Designing a minibinder for a CHC2 zinc finger protein

The target is a CHC2 zinc finger domain-containing protein from Comamonadaceae, possibly one domain of a longer chain. Its binding site combines strands bearing exposed aromatic side chains with neighbouring, largely polar loops.

Target sequence: MKHISRKPAASSRTPSGYTGFSKRPSAKSSWVEIDPSVVFEDLLPDLAHGNNGFAWACCVFHDDNNPSLCVNVESGWYKCMSSNCGATGSNIVGFVSRLLGYEYAETRDYLEQHYG

Starting binder, 88 residues: DWEELQMEIQAAAGYIWNWAKRNGKQKEAKDIIKRVFGIDDDDINLGDVEFESAEQFIELAEALLKEFPDEPEIAKFLRETIEELKNS

Folding the sequences together gives this model.
């Protein structure tokens, strides 16, 4: 029998290393956690929310009248479904880096300043 | 890794469903989804389906391609997606 279920809403998790203000976090957790949904909604006007964190907009990386850019507002993942573009990445820092042309560290500073 | 592949499959399913909505093909797509998965749910949305494997998605995609072989946008997308998944 084929199993079909609705995808549940993504659960939130605190990192296991979150223990208070006296410890320096690792390099992967050295910044304030930024909600990708806030960033996507700010940078992608007319974002059309689907299910399971997926949302759709006209791609910002190429000129297209169809809403070909898929993002996941829970993970920061994105992909343009147009074969002529194909812009993709796994996190919100990479998305903003590609959009603004900033290097990764500069992008993290930008995100912390504007959304942190 | 399955997590990354699952994200791509879910995005592909959503793209197909959005195409069906844009082109007035929701009924035809629903009928195929129900047939392939043995579901009797008139409110099914392809974006809500949680696939257990790439093979499960490929089975659906091949059935959709058979239904819409002359629709240029979706037929191209389905062929490319099936090929990509079979090579991953």
């Amino acid at each position: 029998m084929k199993h079909i279920s609705r995808k549940p809403a993504a659960s939130s998790r605190t990192p296991s290393g979150y223990t208070g203000f006296s410890k320096r976090p690792s390099a992967k957790s050295s910044w304030v956690e930024i909600d990708p949904s806030v960033v996507f909604e700010d940078l992608l006007p007319d974002l059309a929310h689907g299910n399971n964190g997926f949302a759709w907009a006209c791609c910002v990386f190429h000129d297209d009248n169809n809403p070909s850019l898929c993002v996941n507002v829970e993970s920061g993942w994105y992909k343009c479904m147009s074969s002529n573009c194909g812009a993709t990445g796994s996190n919100i820092v990479g998305f903003v880096s590609r959009l603004l042309g900033y290097e990764y560290a500069e992008t993290r500073d930008y995100l912390e300043q504007h959304y942190g | 890794d399955w997590e990354e592949l699952q994200m791509e499959i879910q995005a592909a399913a959503g793209y197909i469903w959005n195409w069906a909505k844009r082109n007035g093909k929701q009924k035809e797509a629903k009928d195929i989804i129900k047939r392939v998965f043995g579901i009797d749910d008139d409110d099914i949305n392809l974006g809500d389906v949680e696939f257990e494997s790439a093979e499960q998605f490929i089975e659906l995609a091949e059935a959709l391609l058979k239904e819409f072989p002359d629709e240029p946008e979706i037929a191209k997308f389905l062929r490319e997606t099936i090929e990509e998944l079979k090579n991953s």

All structures and binding effects here are inferred by computation, and none has been observed experimentally.

At the start, the binder's first helix lies across the target's Phe54, Trp56, Trp77 and Met81, and its fourth helix reaches Met81 and Ser83. Its second and third helices and the loop between them meet the target's N-terminal tail. Each step alters the parent sequence, meaning the best binder so far, and is judged against it.

1. Q: Would Asp48→Met + Phe77→Gln be a step backward for this binder? A: Yes, predicted binding worsens. In the binder's loop, Met48 stays near the target's Asn51 but gives up the aspartate's backbone pairing with the target's Lys7. In the fourth helix, Gln77 offers the target's Met81 a polar partner in place of an aromatic ring, plausibly a poorer match. The binder also moves and loses contacts elsewhere, so neither change can be blamed alone.

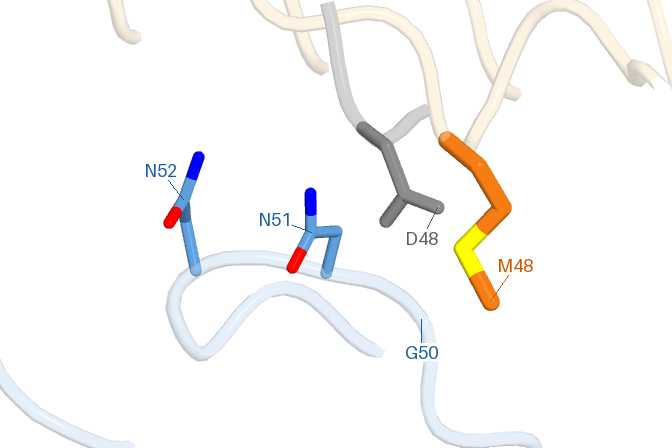
Asp48→Met beside the target's Gly50, Asn51 and Asn52, with the old side chain gray, the new one orange and target residues blue. The close-ups each come from a single predicted structure, whose polar contacts are dashed; the discussion ignores those that don't recur across predictions.

2. Q: Is the Ile39→Val variant predicted to strengthen or weaken binding? A: Neither; predicted binding stays about the same. Ile39, in the binder's loop, rests against the target's Ile4, which the shorter valine only grazes. Binder Glu50 loses a hydrogen bond to the target's Ser5, while binder Glu80 gains one to Ser83. Either these effects balance or the tail contacts contribute little. The parent sequence stays.

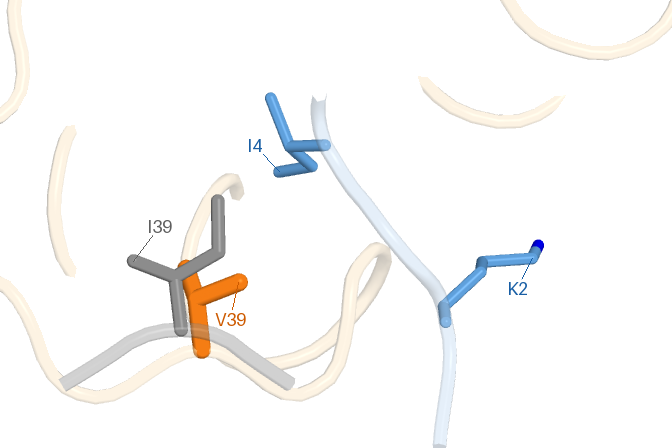
Ile39→Val near the target's Lys2 and Ile4.

3. Q: How is Met7→Ile + Val36→Trp predicted to affect complex formation? A: Complex formation is predicted to be disfavoured. In the first helix, Ile7 keeps the target's Phe54 and Trp77 but misses Asn72. In the second, Trp36 loses valine's backbone hydrogen bond to the target's Lys2 and finds no lasting partner. Binder Ala11 also leaves the target's Cys70 and Met81. Branched isoleucine may seat the helix less well, though the two changes are not separated.

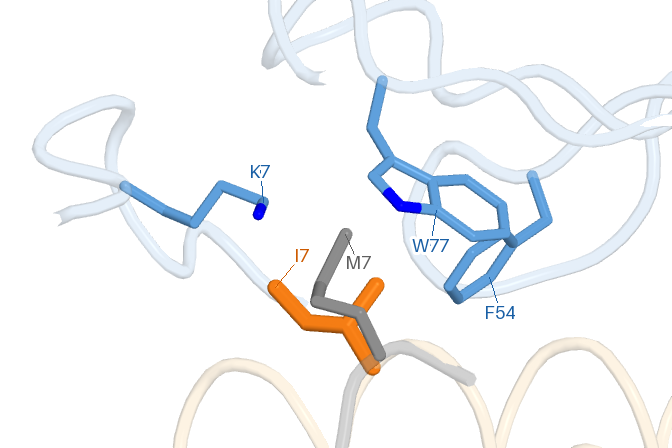
Met7→Ile with the target's Lys7, Phe54 and Trp77, the old binder overlaid on the new pose.

4. Q: What is the expected binding outcome of Phe37→Leu + Glu52→Pro? A: Probably unchanged binding. Leu37, in the second helix, lets go of the target's Lys2 and Ile4, and Pro52, in the loop, lets go of its His3. Further tail contacts vanish, while binder Tyr15 reaches the target's Ser68 and binder Glu84 forms a salt bridge with Lys79. The grip on the tail appears replaceable, but neither change is kept.

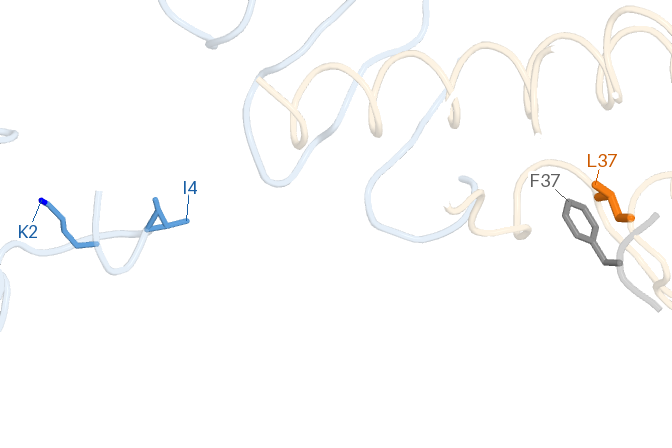
Phe37→Leu beside the target's Lys2 and Ile4.

5. Q: Would Glu4→Tyr + Glu50→Ala set this binder back? A: Yes, binding is predicted to worsen. In the first helix, Tyr4 leans against the target's Trp77 where glutamate made a hydrogen bond. In the loop, Ala50 keeps its backbone pairing with the target's Ser5 and touches Lys7, but loses the side-chain bond to Ser5. Binder Glu59 also loses its salt bridge with the target's Lys2. The polar losses may add up, although the Ser5 bond disappears without net cost in step 2.

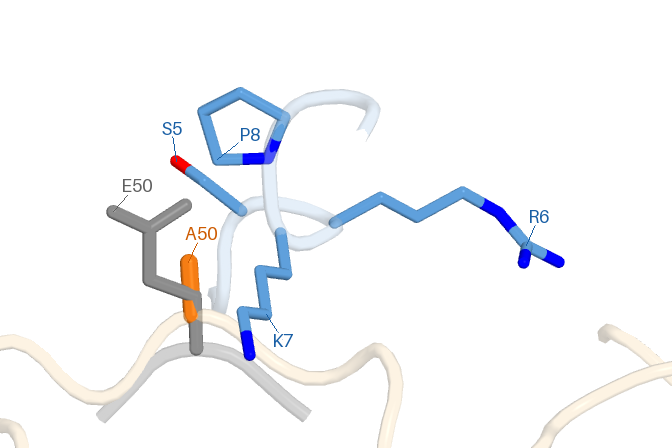
Glu50→Ala alongside the target's Ser5, Arg6, Lys7 and Pro8.

6. Q: Is Met7→Tyr predicted to strengthen or weaken binding? A: Neither; the prediction is about the same. Tyrosine keeps methionine's contacts with the target's Phe54, Asn72 and Trp77 and adds a hydrogen bond to Ser75, while binder Glu50 loses its bond to the target's Ser5. The ring fits here without a net advantage, so Met7 stays.

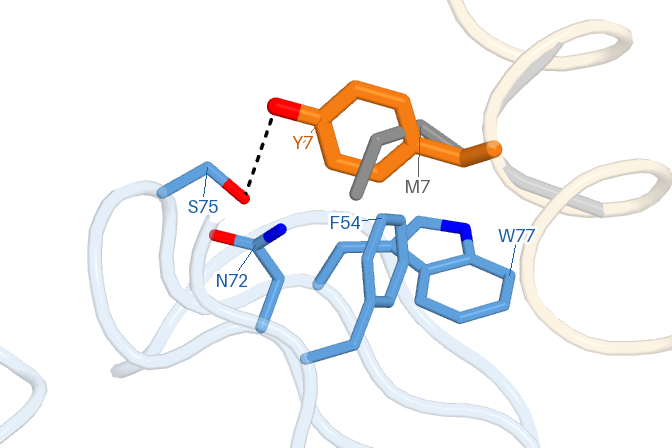
Met7→Tyr among the target's Phe54, Asn72, Ser75 and Trp77, the old binder overlaid on the new pose.

7. Q: What does Gly14→Glu do to predicted complex formation? A: Complex formation is predicted to be favoured. Gly14, in the first helix, hardly reaches the target's Trp56. Glutamate extends along the target's Gly50, Asn51, Phe54 and Trp56, making hydrogen bonds to Trp56 and the backbone of Asn51. It probably fills empty space while giving its carboxylate suitable donors, and it also suits a helix better than glycine. Although binder residues 4, 7 and 11 shed some contacts, Glu14 enters the parent sequence.

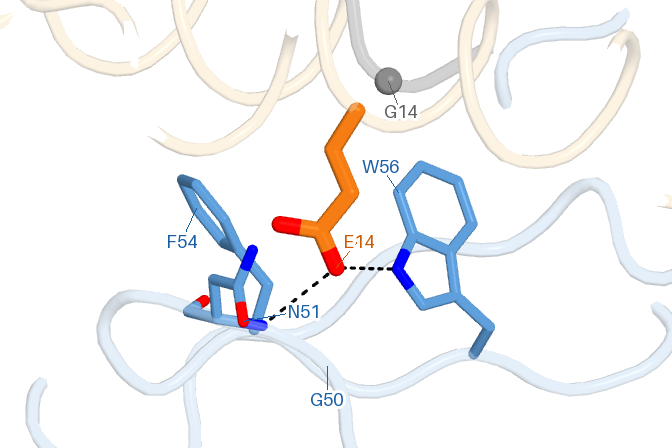
Gly14→Glu with the target's Gly50, Asn51, Phe54 and Trp56.

8. Q: What is the expected binding outcome of Met7→Tyr + Leu78→Ile? A: Probably diminished binding. Tyr7 adds the target's Asn72 and a hydrogen bond with Ser75 to methionine's contacts, and binder Gly47 gains a backbone bond to the target's Asn51. Position 78, in the fourth helix, makes no lasting target contact with either side chain. These contacts do not explain the decline.

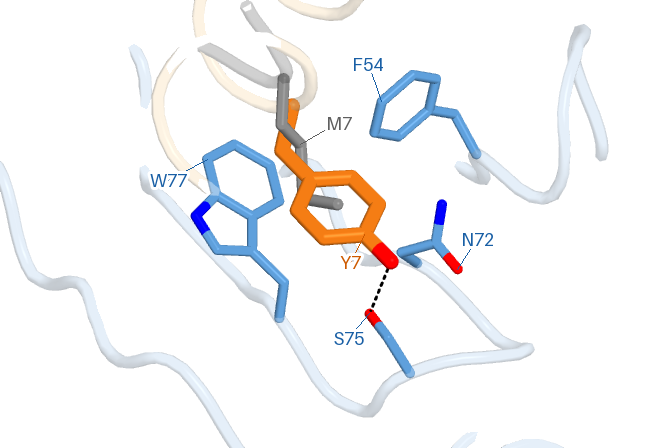
Met7→Tyr beside the target's Phe54, Asn72, Ser75 and Trp77.

9. Q: Would Glu3→His + Gln10→Val be a step backward? A: Yes, predicted binding worsens greatly. Both positions lie in the first helix. Residue 3 stays clear of the target, and Val10 touches the target's Phe54 as glutamine did. However, binder Glu14 loses contact with the target's Gly50 and Phe54. A branched residue one turn away may disturb its placement, though a role for His3 cannot be excluded.

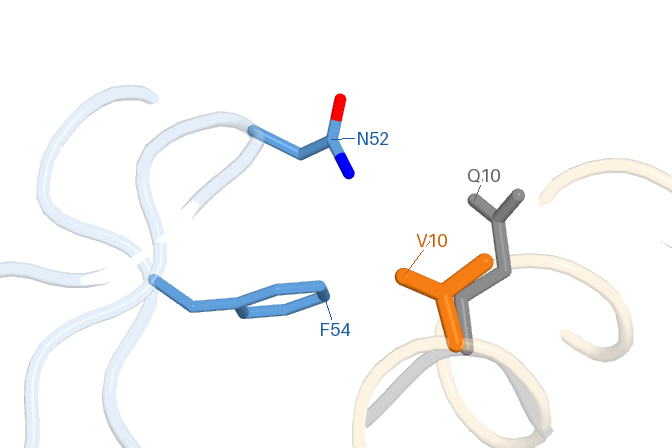
Gln10→Val near the target's Asn52 and Phe54.

10. Q: Is Met7→Tyr alone predicted to strengthen or weaken binding of the present parent sequence? A: It is predicted to weaken it. Tyrosine again keeps the target's Phe54 and Trp77, reaches Asn72 and bonds to Ser75, so the contacts give no explanation. The same change is neutral in step 6, before Glu14 arrives. Perhaps a helix anchored by Glu14 has less freedom to accommodate a rigid ring.

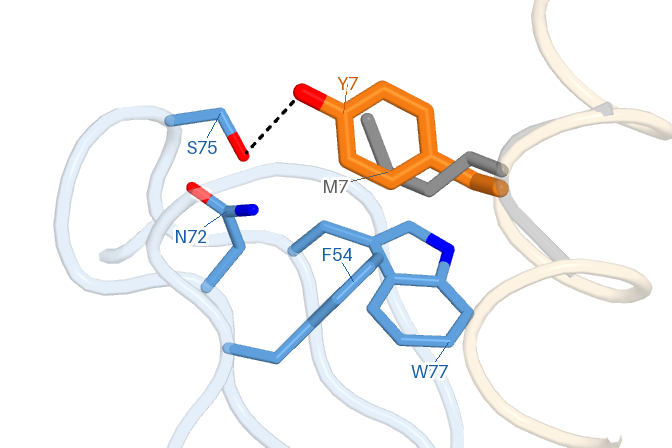
Met7→Tyr against the target's Phe54, Asn72, Ser75 and Trp77.

11. Q: How is Met7→Tyr + Ala12→Ser predicted to affect complex formation? A: It is predicted to be disfavoured. Tyr7 touches the target's Phe54, Ser75 and Trp77, now without a hydrogen bond, and Ser12, like alanine, only brushes Met81. The binder repositions, drawing its Ala11 away from the target's Phe54 and its Glu14 away from Gly50. Since Tyr7 alone already carries a predicted cost, serine's share is unclear.

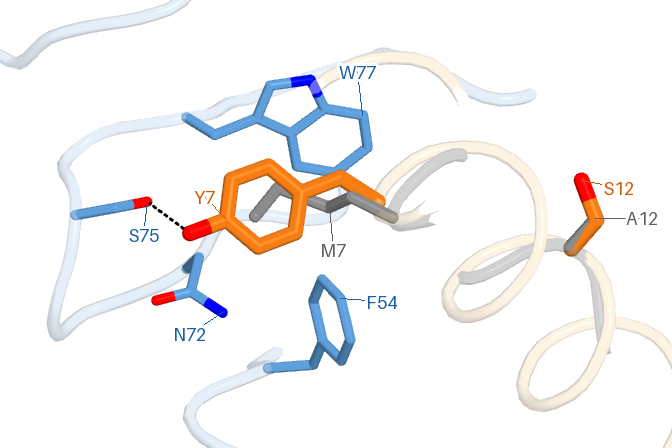
Met7→Tyr + Ala12→Ser with the target's Phe54, Asn72, Ser75 and Trp77.

12. Q: What is the expected binding outcome of Asp48→Met + Glu50→Lys? A: Probably improved binding. These loop changes end the backbone pairing with the target's Lys7 and Ser5, and Met48 merely skims Asn51 where aspartate bonded to it. Binder Arg22 gains contact with the target's Pro67. The contacts explain little; releasing the tail or reducing the binder's negative charge may help. Met48 also appears in the unfavourable step 1, so the credit belongs to the pair, and both join the parent sequence.

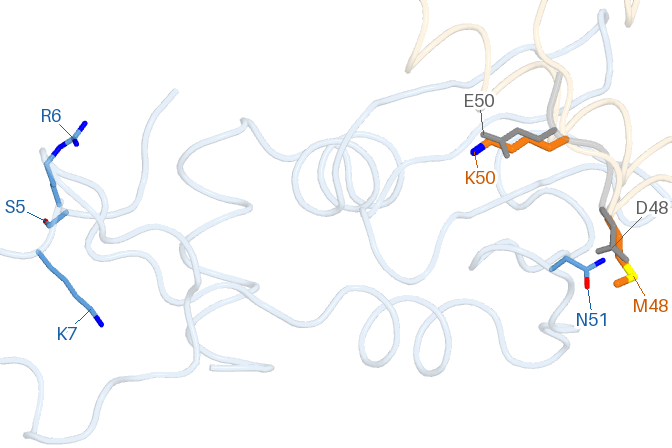
Asp48→Met + Glu50→Lys near the target's Ser5, Arg6, Lys7 and Asn51.

13. Q: Would Ala11→Leu + Gly47→Asn set this binder back? A: Yes, binding is predicted to be far worse. In the first helix, Leu11 adds the target's Cys70 and Met81 to alanine's contacts with Phe54 and Trp77. In the loop, Asn47 stays only marginally in touch with the target. Binder Gln10 loses the target's Phe54, and binder Glu14 loses its snug fit against Gly50 and Asn51. Leucine may wedge the helix away, or the loop may need glycine's flexibility.

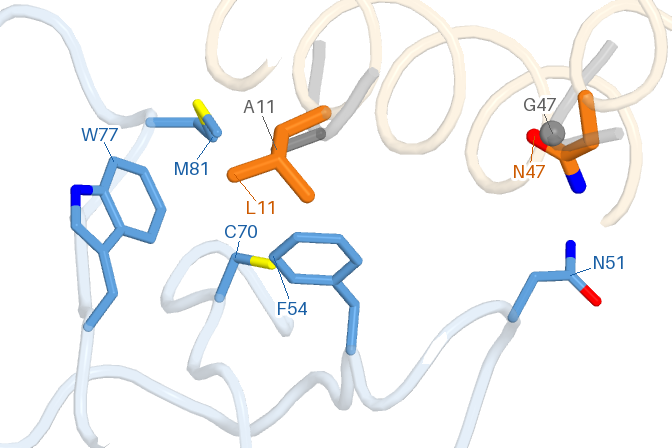
Ala11→Leu + Gly47→Asn with the target's Asn51, Phe54, Cys70, Trp77 and Met81.

14. Q: Is Ile33→Leu + Glu73→Arg predicted to strengthen or weaken binding? A: It is predicted to strengthen it. Position 33, in the second helix, has no lasting target contact before or after. In the fourth helix, Arg73 lies against the target's Asn66 instead of hydrogen-bonding to it. Binder Tyr15 and Arg22 now bond to Asn66, and binder Glu14 adds a bond to the target's Asn51. Arginine may suit a loop containing the target's acidic Asp64, but neither change is tested alone. Both are carried forward.

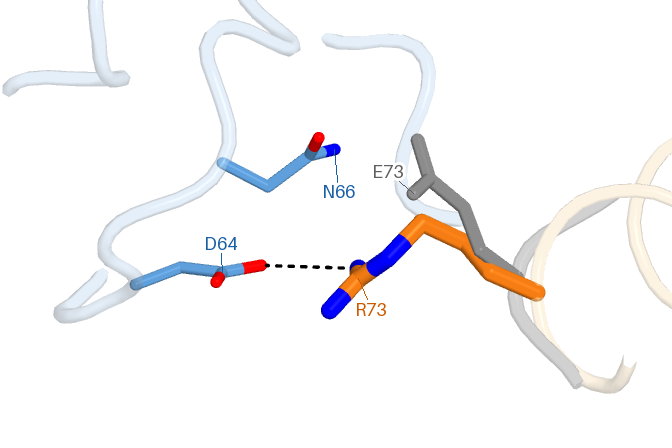
Glu73→Arg beside the target's Asp64 and Asn66.

15. Q: What does Glu14→Asp do to predicted complex formation? A: It is predicted to be strongly disfavoured. Aspartate keeps the charge and still hydrogen-bonds to the target's Asn51 and Trp56, but loses the bond to Asn51's backbone and the close fit along Gly50, Asn51 and Phe54. The binder also settles differently. With only a methylene removed, the result suggests that reach matters and charge alone is insufficient.

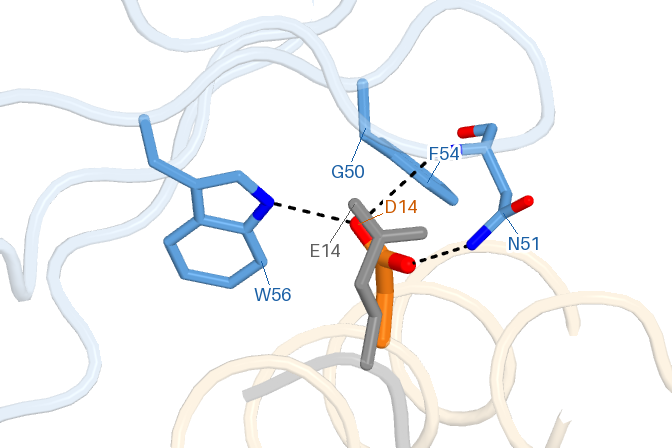
Glu14→Asp with the target's Gly50, Asn51, Phe54 and Trp56.

16. Q: What is the expected binding outcome of Tyr15→Arg + Arg22→Pro? A: Probably greatly diminished binding, with no reliable placement of the binder. In the parent sequence, Tyr15 covers the target's Trp56, Ser68 and Met81, Arg22 touches Pro67, and both bond to Asn66. Arginine may be a poor substitute for the ring, and proline may disrupt the first helix, but the new contacts cannot be read.

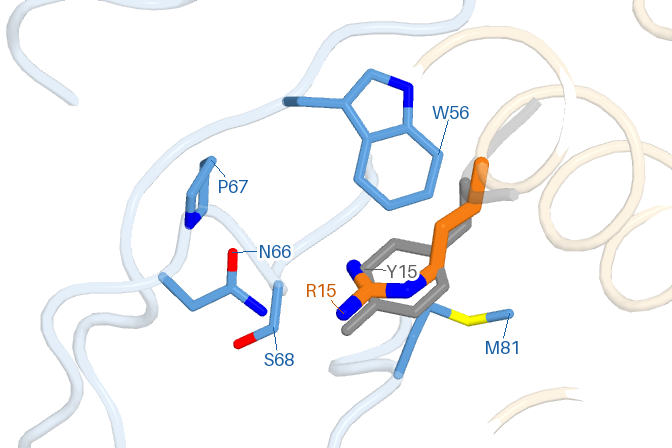
Tyr15→Arg with the target's Trp56, Asn66, Pro67, Ser68 and Met81.

17. Q: Would Ala12→Gln + Glu14→His be a step backward? A: Yes, predicted binding worsens greatly, and the modelled complex is too uncertain to interpret. Ala12 only brushes the target's Met81, whereas Glu14 bonds to Asn51 and Trp56. Histidine probably cannot reproduce glutamate's shape and bonding, consistent with step 15, although the larger Gln12 may contribute.

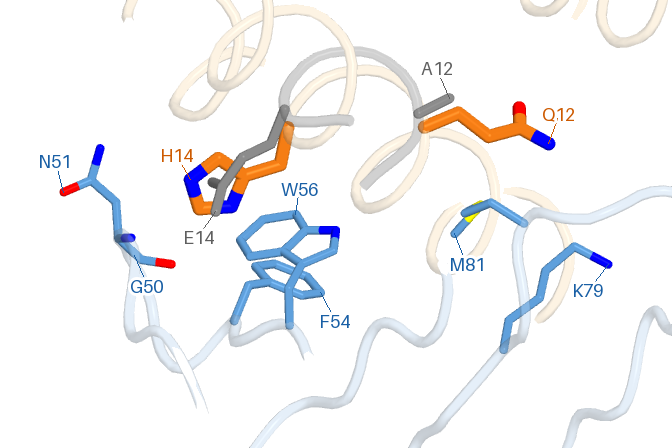
Ala12→Gln + Glu14→His with the target's Gly50, Asn51, Phe54, Trp56, Lys79 and Met81.

18. Q: Is Glu84→Leu predicted to strengthen or weaken binding? A: It is predicted to weaken it. Neither side chain at this fourth-helix position holds a lasting target contact, yet binder Glu14 and Gly47 each lose a hydrogen bond to the target's Asn51. The cause seems indirect, perhaps weaker attraction to the target's nearby Lys79. Glu84 stays.

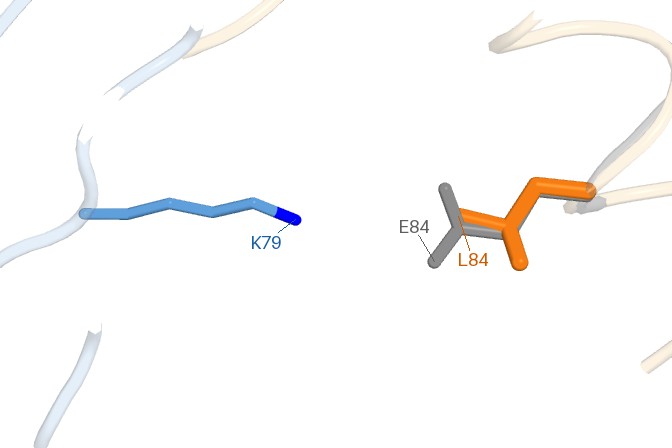
Glu84→Leu near the target's Lys79.

The best design is that of step 14, carrying Gly14→Glu + Ile33→Leu + Asp48→Met + Glu50→Lys + Glu73→Arg. It is predicted to bind far better than the starting binder, with a confidently modelled interface.

Final sequence: DWEELQMEIQAAAEYIWNWAKRNGKQKEAKDILKRVFGIDDDDINLGMVKFESAEQFIELAEALLKEFPDEPRIAKFLRETIEELKNS

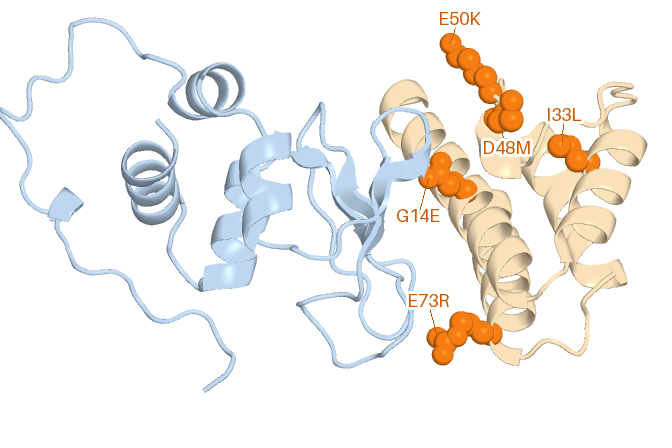
The final complex, with the target pale blue, the binder pale orange and side chains that differ from the start shown as orange spheres.

For this target, the predictions favour a helix seated closely across Phe54, Trp56 and Trp77. The clearest requirement is glutamate at binder position 14, long enough to lie along the target's Gly50 and Phe54 while bonding to Asn51 and Trp56. Alongside it, the best design has flexible Met7, unbranched Gln10 and small Ala11 against the target's aromatic rings, and aromatic Tyr15 and Phe77 against its Met81. Polar contacts line the rim: binder Tyr15, Arg22 and Arg73 meet the target's Asn66, Glu8 pairs with its Lys79, Lys76 and Glu80 bond to its Ser83, and Gly47 bonds to its Asn51. Holding the target's tail appears unnecessary.

The predictions argue against shortening binder Glu14, pairing it with Tyr7, or replacing Glu84 with leucine. Less certainly, since they come with other changes, they discourage bulk at position 11, branching at 7 or 10, arginine at 15 and proline in the first helix. They favour preserving the fit around Glu14 over simply adding contacts.